Designing a Minibinder Against an Escherichia SMI1/KNR4 Family Protein

The starting design was a 72-residue minibinder that lay against an SMI1/KNR4 family protein from Escherichia through a paired strand, two helices and nearby loops. All structures and outcomes described here were computed, and none was verified by measurement.

Target sequence: MKLNKALDYTFLVNKLKAQGITFYAGLSEAEISAIEQTFNFCFPLDFKAFLHTALPASEGFIHWRQALHSSKMENEVKQKFKTPLEGVLYDVIKNNFWLDVWGDPPLNLDSRKDHFDIISNQCPVLIPLYKHRYMSTS

Starting design: MGLVDLFYDPRTGKRKVNFIGEEDYEPPEGHPDYSALDRLVDEVFVELVGRELTREEKEALLPIFPDSREYQ

This is the structural model for those sequences.
């Protein structure tokens, strides 16, 4: 039997709690707005409602509330947003990584960086969720 | 929106994408980031999202992150 959206959030939180994931009280609307402003993105509606219901605290999750109160945590979360594309760029620079769909690789490294910058500018917003899981918004 | 797993595959030396919640999705066996708890988290968020990515949404990612199910 499928529960309605409001019950689905509490049910989903309880499934995670039953397996030992800990939670703080959910994010307020003001906290959500501050996070969106700080990191320049919009939470998808269902993810926003989940985080409003309860905020995951266990290792691997993003500590959104703490990021509003600690420059160290703010920087760690900003880095989580950047990690997927910066990782690919690192491989382009250091490991000669080049996908066939990008065309022939330019001869010099600066040109390869410029081409990757154009390619990566097309990437949808990737919102960090849990470890290396992301929500792609587009 | 869609749920994706963006990981480094040491076997191929490439950063790849998994599209979590698709029918043929199979997480790497034995990998430390795919424990039973990690897979439960994946299942809960698949239920939260409630749908798979469209072809267009995948096509926005595949030029950057090769599909883990397809070797390139």
């Amino acid at each position: 039997m499928k529960l309605n959206k409001a019950l689905d959030y509490t049910f989903l939180v309880n499934k995670l709690k039953a397996q030992g994931i800990t939670f703080y009280a959910g994010l307020s609307e003001a906290e959500i707005s501050a996070i969106e402003q700080t990191f320049n993105f919009c939470f998808p509606l269902d993810f926003k409602a989940f985080l409003h219901t309860a905020l995951p605290a266990s290792e691997g999750f993003i500590h959104w509330r703490q990021a509003l109160h600690s420059s160290k945590m703010e920087n760690e979360v900003k880095q989580k947003f950047k990690t997927p594309l910066e990782g690919v760029l690192y491989d382009v620079i250091k490991n000669n990584f080049w996908l066939d769909v990008w065309g022939d690789p330019p001869l010099n490294l600066d040109s390869r960086k410029d081409h990757f910058d154009i390619i990566s500018n097309q990437c949808p917003v990737l919102i960090p969720l849990y470890k290396h899981r992301y929500m792609s918004t587009s | 929106m869609g749920l994706v797993d963006l990981f480094y595959d040491p076997r191929t030396g490439k950063r790849k994408v998994n599209f979590i919640g698709e029918e043929d999705y199979e997480p790497p066996e034995g990998h430390p980031d795919y424990s039973a708890l990690d897979r439960l988290v994946d299942e809960v968020f698949v239920e939260l999202v409630g749908r798979e990515l469209t072809r267009e949404e995948k096509e926005a990612l595949l030029p950057i992150f090769p599909d883990s199910r397809e070797y390139q």

The binder's first strand formed backbone hydrogen bonds with target H132, Y134 and S136. Its first helix placed F45 and L48 against target F47 and F50, while its second helix and the following loop covered target P124 and the patch around P84. Edits below always name binder residues.

Trial 1, M1V+G13T+A60Y, was predicted to be strongly deleterious. The binder's first residue had rested on target P44 and M135, but valine only grazed that area. T13 found no steady partner, while Y60 reached target Q122 as well as P124. The pose shifted, perhaps to accommodate the tyrosine, and the starting sequence remained the working design.

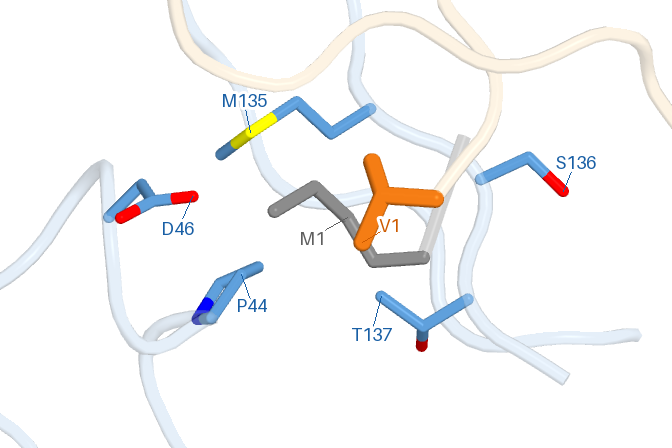
M1V beside target P44, M135 and S136, with the old side chain gray, the new one orange and target residues blue. The close-ups each come from a single predicted structure, whose polar contacts are dashed; the discussion ignores those that don't recur across predictions.

In trial 2, G2L+L62F was also predicted to be strongly deleterious. Strand position 2 kept its backbone hydrogen bond to target S136, and helix position 62 remained at the edge of the interface. These contacts do not explain so large a setback.

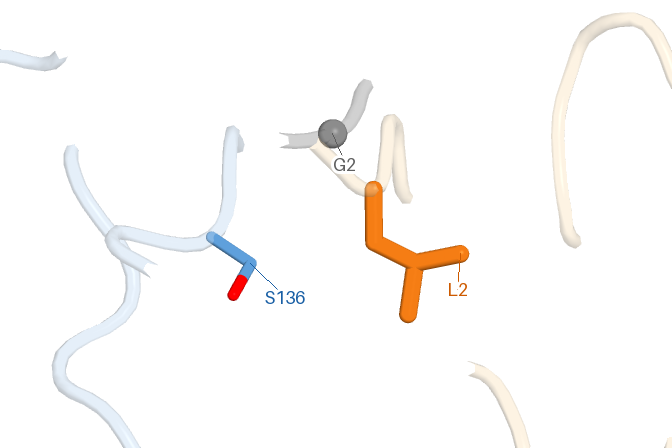
G2L beside target S136.

Trial 3 combined D5T+L40W+L48Y, with a deleterious predicted result. In the first helix, L48 had nestled among target Y9, L12, F47 and F50, whereas tyrosine lay toward K5, F11 and K15, possibly because its hydroxyl suited that greasy pocket poorly. W40 lost target L16, and T5 touched target H132 without the former hydrogen bond.

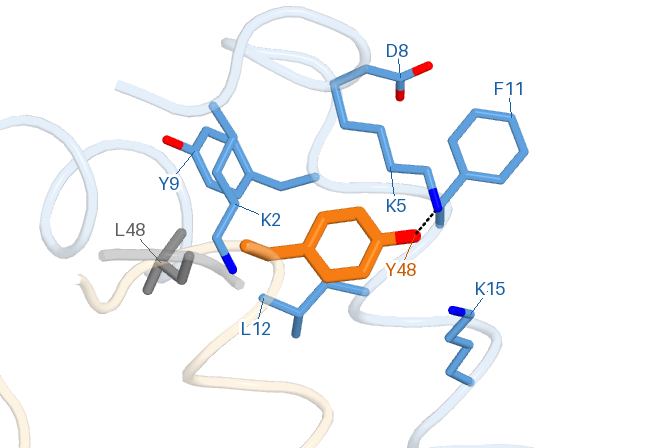
L48Y with target Y9, F11, L12 and K15.

For trial 4, L6I+E47K, the prediction was beneficial. Isoleucine kept the strand's hydrogen bond to target H132 and its contacts with P84 and Y134, though not L126. Helix position 47 gave up a salt bridge with target K15 and lay against L7 instead. Isoleucine's preference for strands may have helped, but neither edit was tested alone. This variant became the working design.

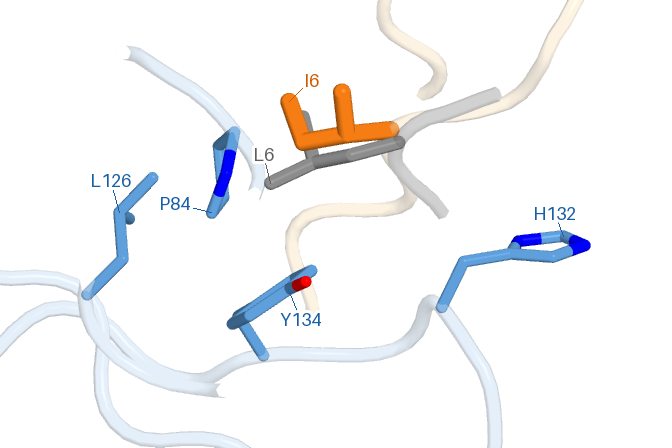
L6I among target P84, L126, H132 and Y134.

Trial 5 introduced F45I+L48E, which was predicted to be strongly deleterious. Binder F45 had spanned target F47, F50, F61, L129 and Y130, while isoleucine reached only L16 and F61. E48 left the aromatic pocket for target L12, probably because burying a carboxylate is costly.

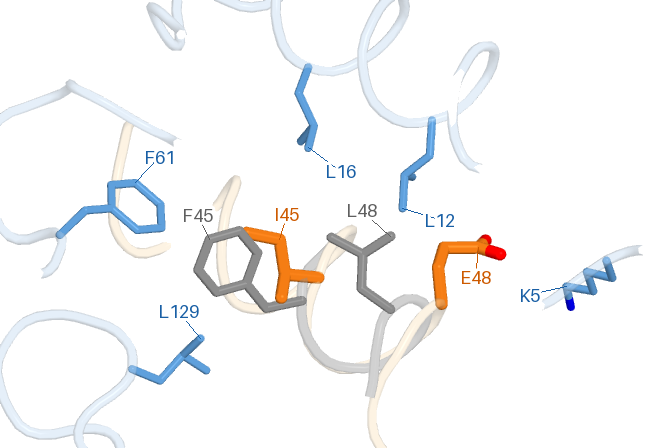
L48E and F45I near target L12, L16 and F61, with the old binder laid onto the new pose.

The edits of trial 6, D5E+K14R+P63K, were predicted to be neutral and were not kept. E5 exchanged a hydrogen bond to target H132 for a salt bridge with R133, and R14 lay on target F97 as lysine had. Position 63 bonded to target W102 through its backbone, which probably explains why its side chain could vary.

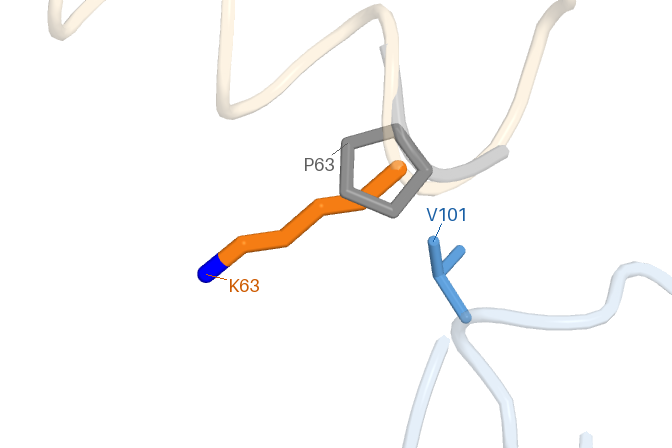
P63K beside target V101.

A60G+L61N, in trial 7, had a strongly deleterious predicted effect. Both second-helix residues had covered target P124, with L61 also reaching L126, and neither replacement made steady contact. Besides removing nonpolar surface, glycine and asparagine may have destabilized the helix.

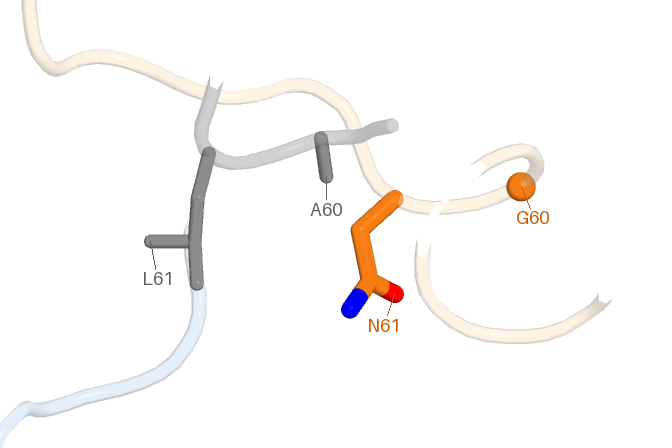
L61N and A60G, with the old binder laid onto the new pose and no target residue close enough to draw.

Trial 8, L3M+L37A+L40H, was predicted to be deleterious. In the first helix, alanine lost the hold of L37 on target Q19 and I21, while H40 hydrogen-bonded to Q19 but released K15 and L16. That bond and new contacts from strand residue M3 to target L129 and R133 apparently did not repay the lost packing.

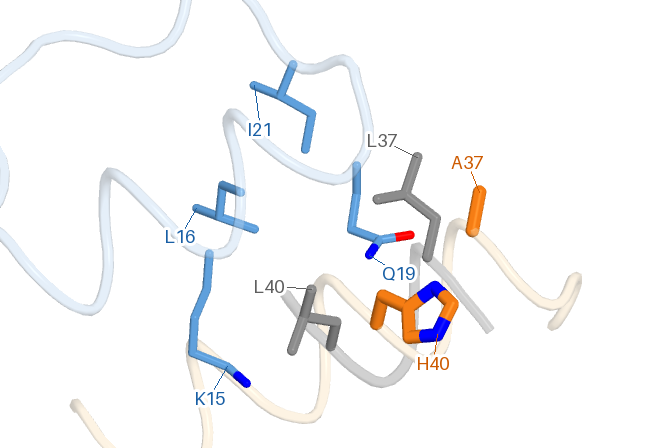
L40H and L37A with target K15, L16, Q19 and I21.

In trial 9, D5N+L48F+R51D came out neutral in the prediction, leaving the working design unchanged. F48 retained leucine's pocket and added target L7 and L12, suggesting room for a wholly nonpolar ring. Meanwhile N5 lost the hydrogen bond to target H132, and loop residue D51 lost the one to the backbone of target S136, so gains and losses may have cancelled.

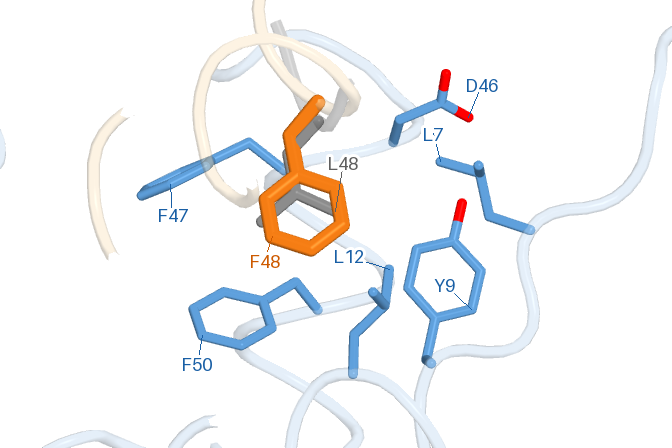
L48F among target Y9, L12, F47 and F50.

Trial 10, D5E+F45L+P63R, was likewise predicted to be neutral and was set aside. L45 kept target F47 and L129 and touched R133, despite losing F50, F61 and Y130. An aromatic ring therefore seemed dispensable here. R63 preserved the backbone bond to target W102, and E5 rested on target H132.

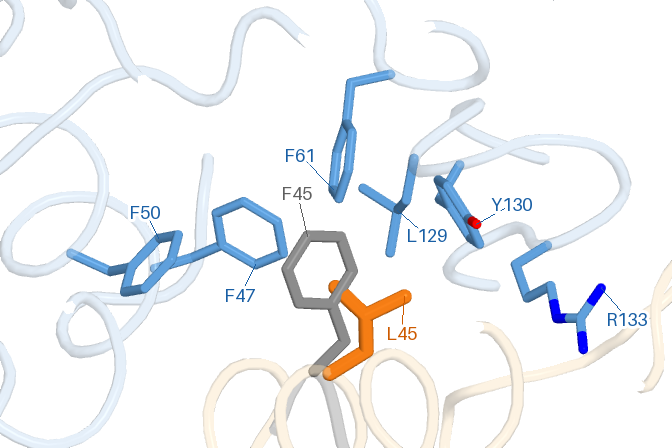
F45L with target F47, F50, F61 and L129.

The prediction for trial 11, F45K+L61K+F65Y, was strongly deleterious. The original residues had covered nonpolar target patches around F47, P124 and V88, respectively. The variant could not be placed reliably, so its contacts are unknown, but putting charges on those surfaces was a plausible cause.

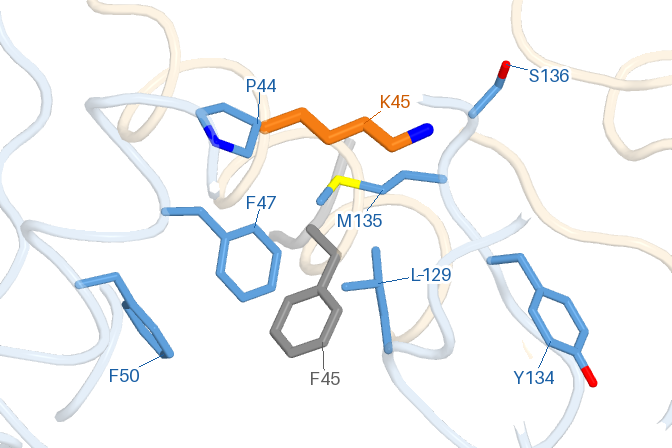
F45K near target F47, F50 and L129, with the variant laid onto the earlier design's pose.

Trial 12 brought D38P+L40M+R51L, predicted to be strongly deleterious. Binder D38 had hydrogen-bonded to target Y130 and paired with K131. Proline did neither and may have distorted the first helix. M40 retained only target Q19, and L51 lost the bond to target S136.

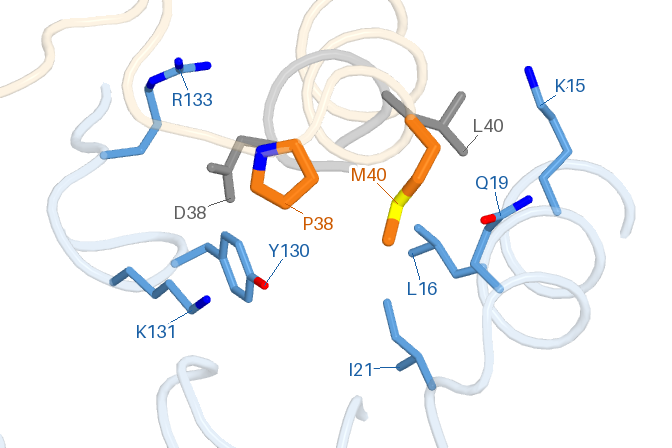
L40M and D38P with target L16, Q19, Y130 and K131.

In trial 13, Y34H+I64P was predicted to be strongly deleterious as well. Loop residue Y34 had leaned on target H132 and R133, which histidine only brushed. Position 64 left target L85 and C123 for L99, and proline may also have disturbed the second helix.

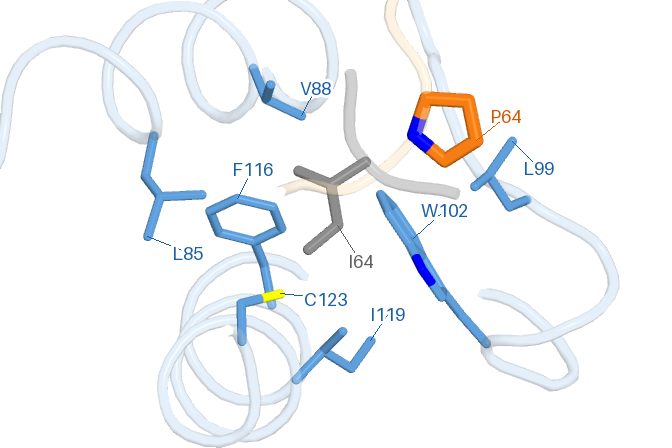
I64P near target L85, L99 and C123.

Trial 14, F7P+L48M, gave a deleterious prediction. M48 kept target F47 and F50 but traded Y9 for M135. P7 pressed more closely on target H132, yet neighboring binder I6 lost target Y134, hinting that proline had strained the strand.

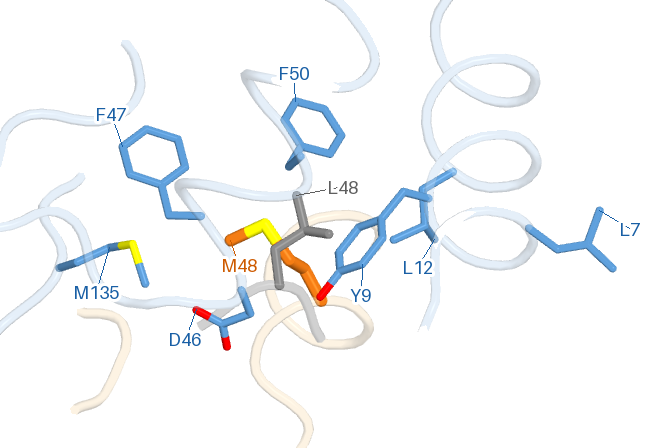
L48M among target Y9, F47, F50 and M135.

H31M+F65Q, in trial 15, was predicted to be deleterious. Loop position 31 had little contact to lose, but binder F65 had covered target P84, L85 and V88. Polar glutamine abandoned that hydrophobic patch, making it the likelier cause.

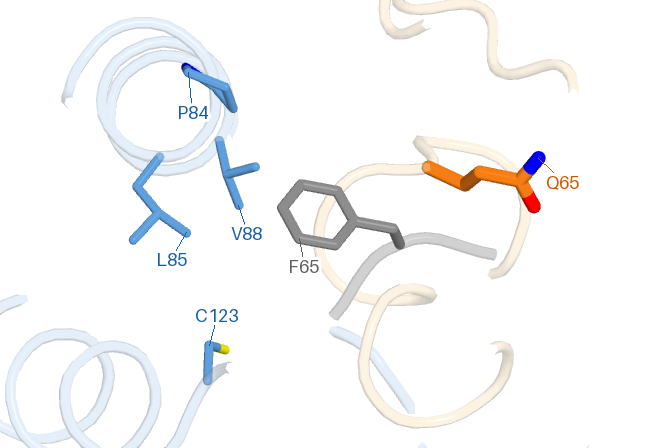
F65Q with target P84, L85 and V88.

Trial 16, D5E+V41I+S68A, was predicted to be beneficial and became the working design. I41 met target F61 and Y130 as valine had, perhaps filling the space better with its extra carbon. E5 rested on target H132 without aspartate's hydrogen bond, and loop position 68 stayed clear of the target. D5E had also appeared in neutral trials, but the contacts do not establish which edit helped.

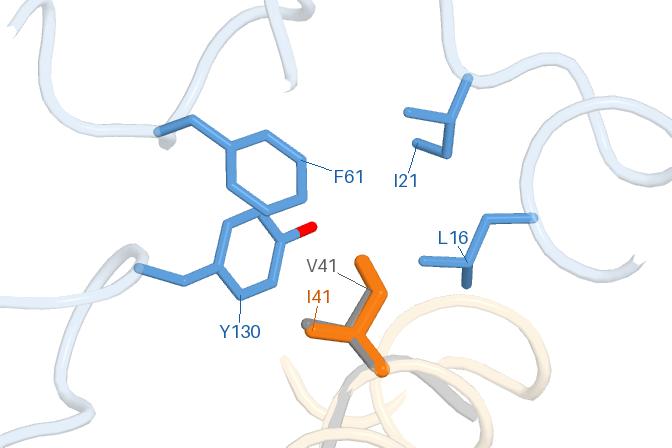
V41I beside target L16, I21, F61 and Y130.

The best design overall was that of trial 16, carrying D5E+L6I+V41I+E47K+S68A. It had a confidently modelled interface and was predicted to be a large improvement on the start.

Final design: MGLVEIFYDPRTGKRKVNFIGEEDYEPPEGHPDYSALDRLIDEVFVKLVGRELTREEKEALLPIFPDAREYQ

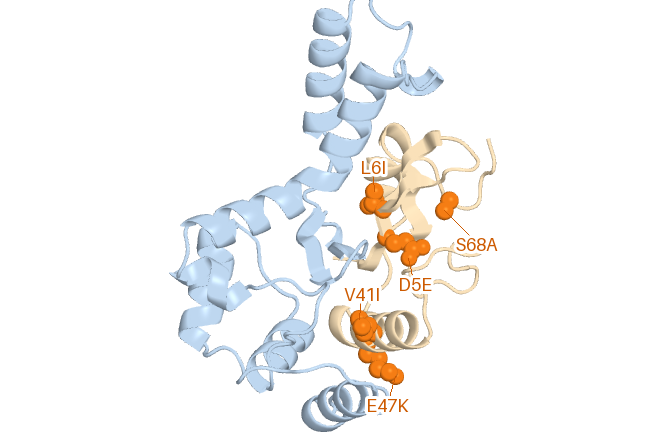
The final complex, with the target pale blue, the binder pale orange and side chains that differ from the start as orange spheres.

The predictions favor a binder that pairs its first strand with target H132, Y134 and S136, with isoleucine at position 6, and covers the neighboring hydrophobic patches. In the first helix, they favor leucines at 37 and 40, isoleucine at 41, phenylalanine or leucine at 45 and 48, and aspartate at 38 facing target Y130 and K131. Binder A60, L61, I64 and F65 should stay nonpolar to cover the surfaces around target P124 and L85. Positions 5 and 63 appeared more tolerant, and 47 accepted lysine. Although edits were always tested in combination, the predictions argue against polar or charged groups on the hydrophobic patches, shrinking the side chains that cover them, and introducing proline into the paired strand or helices.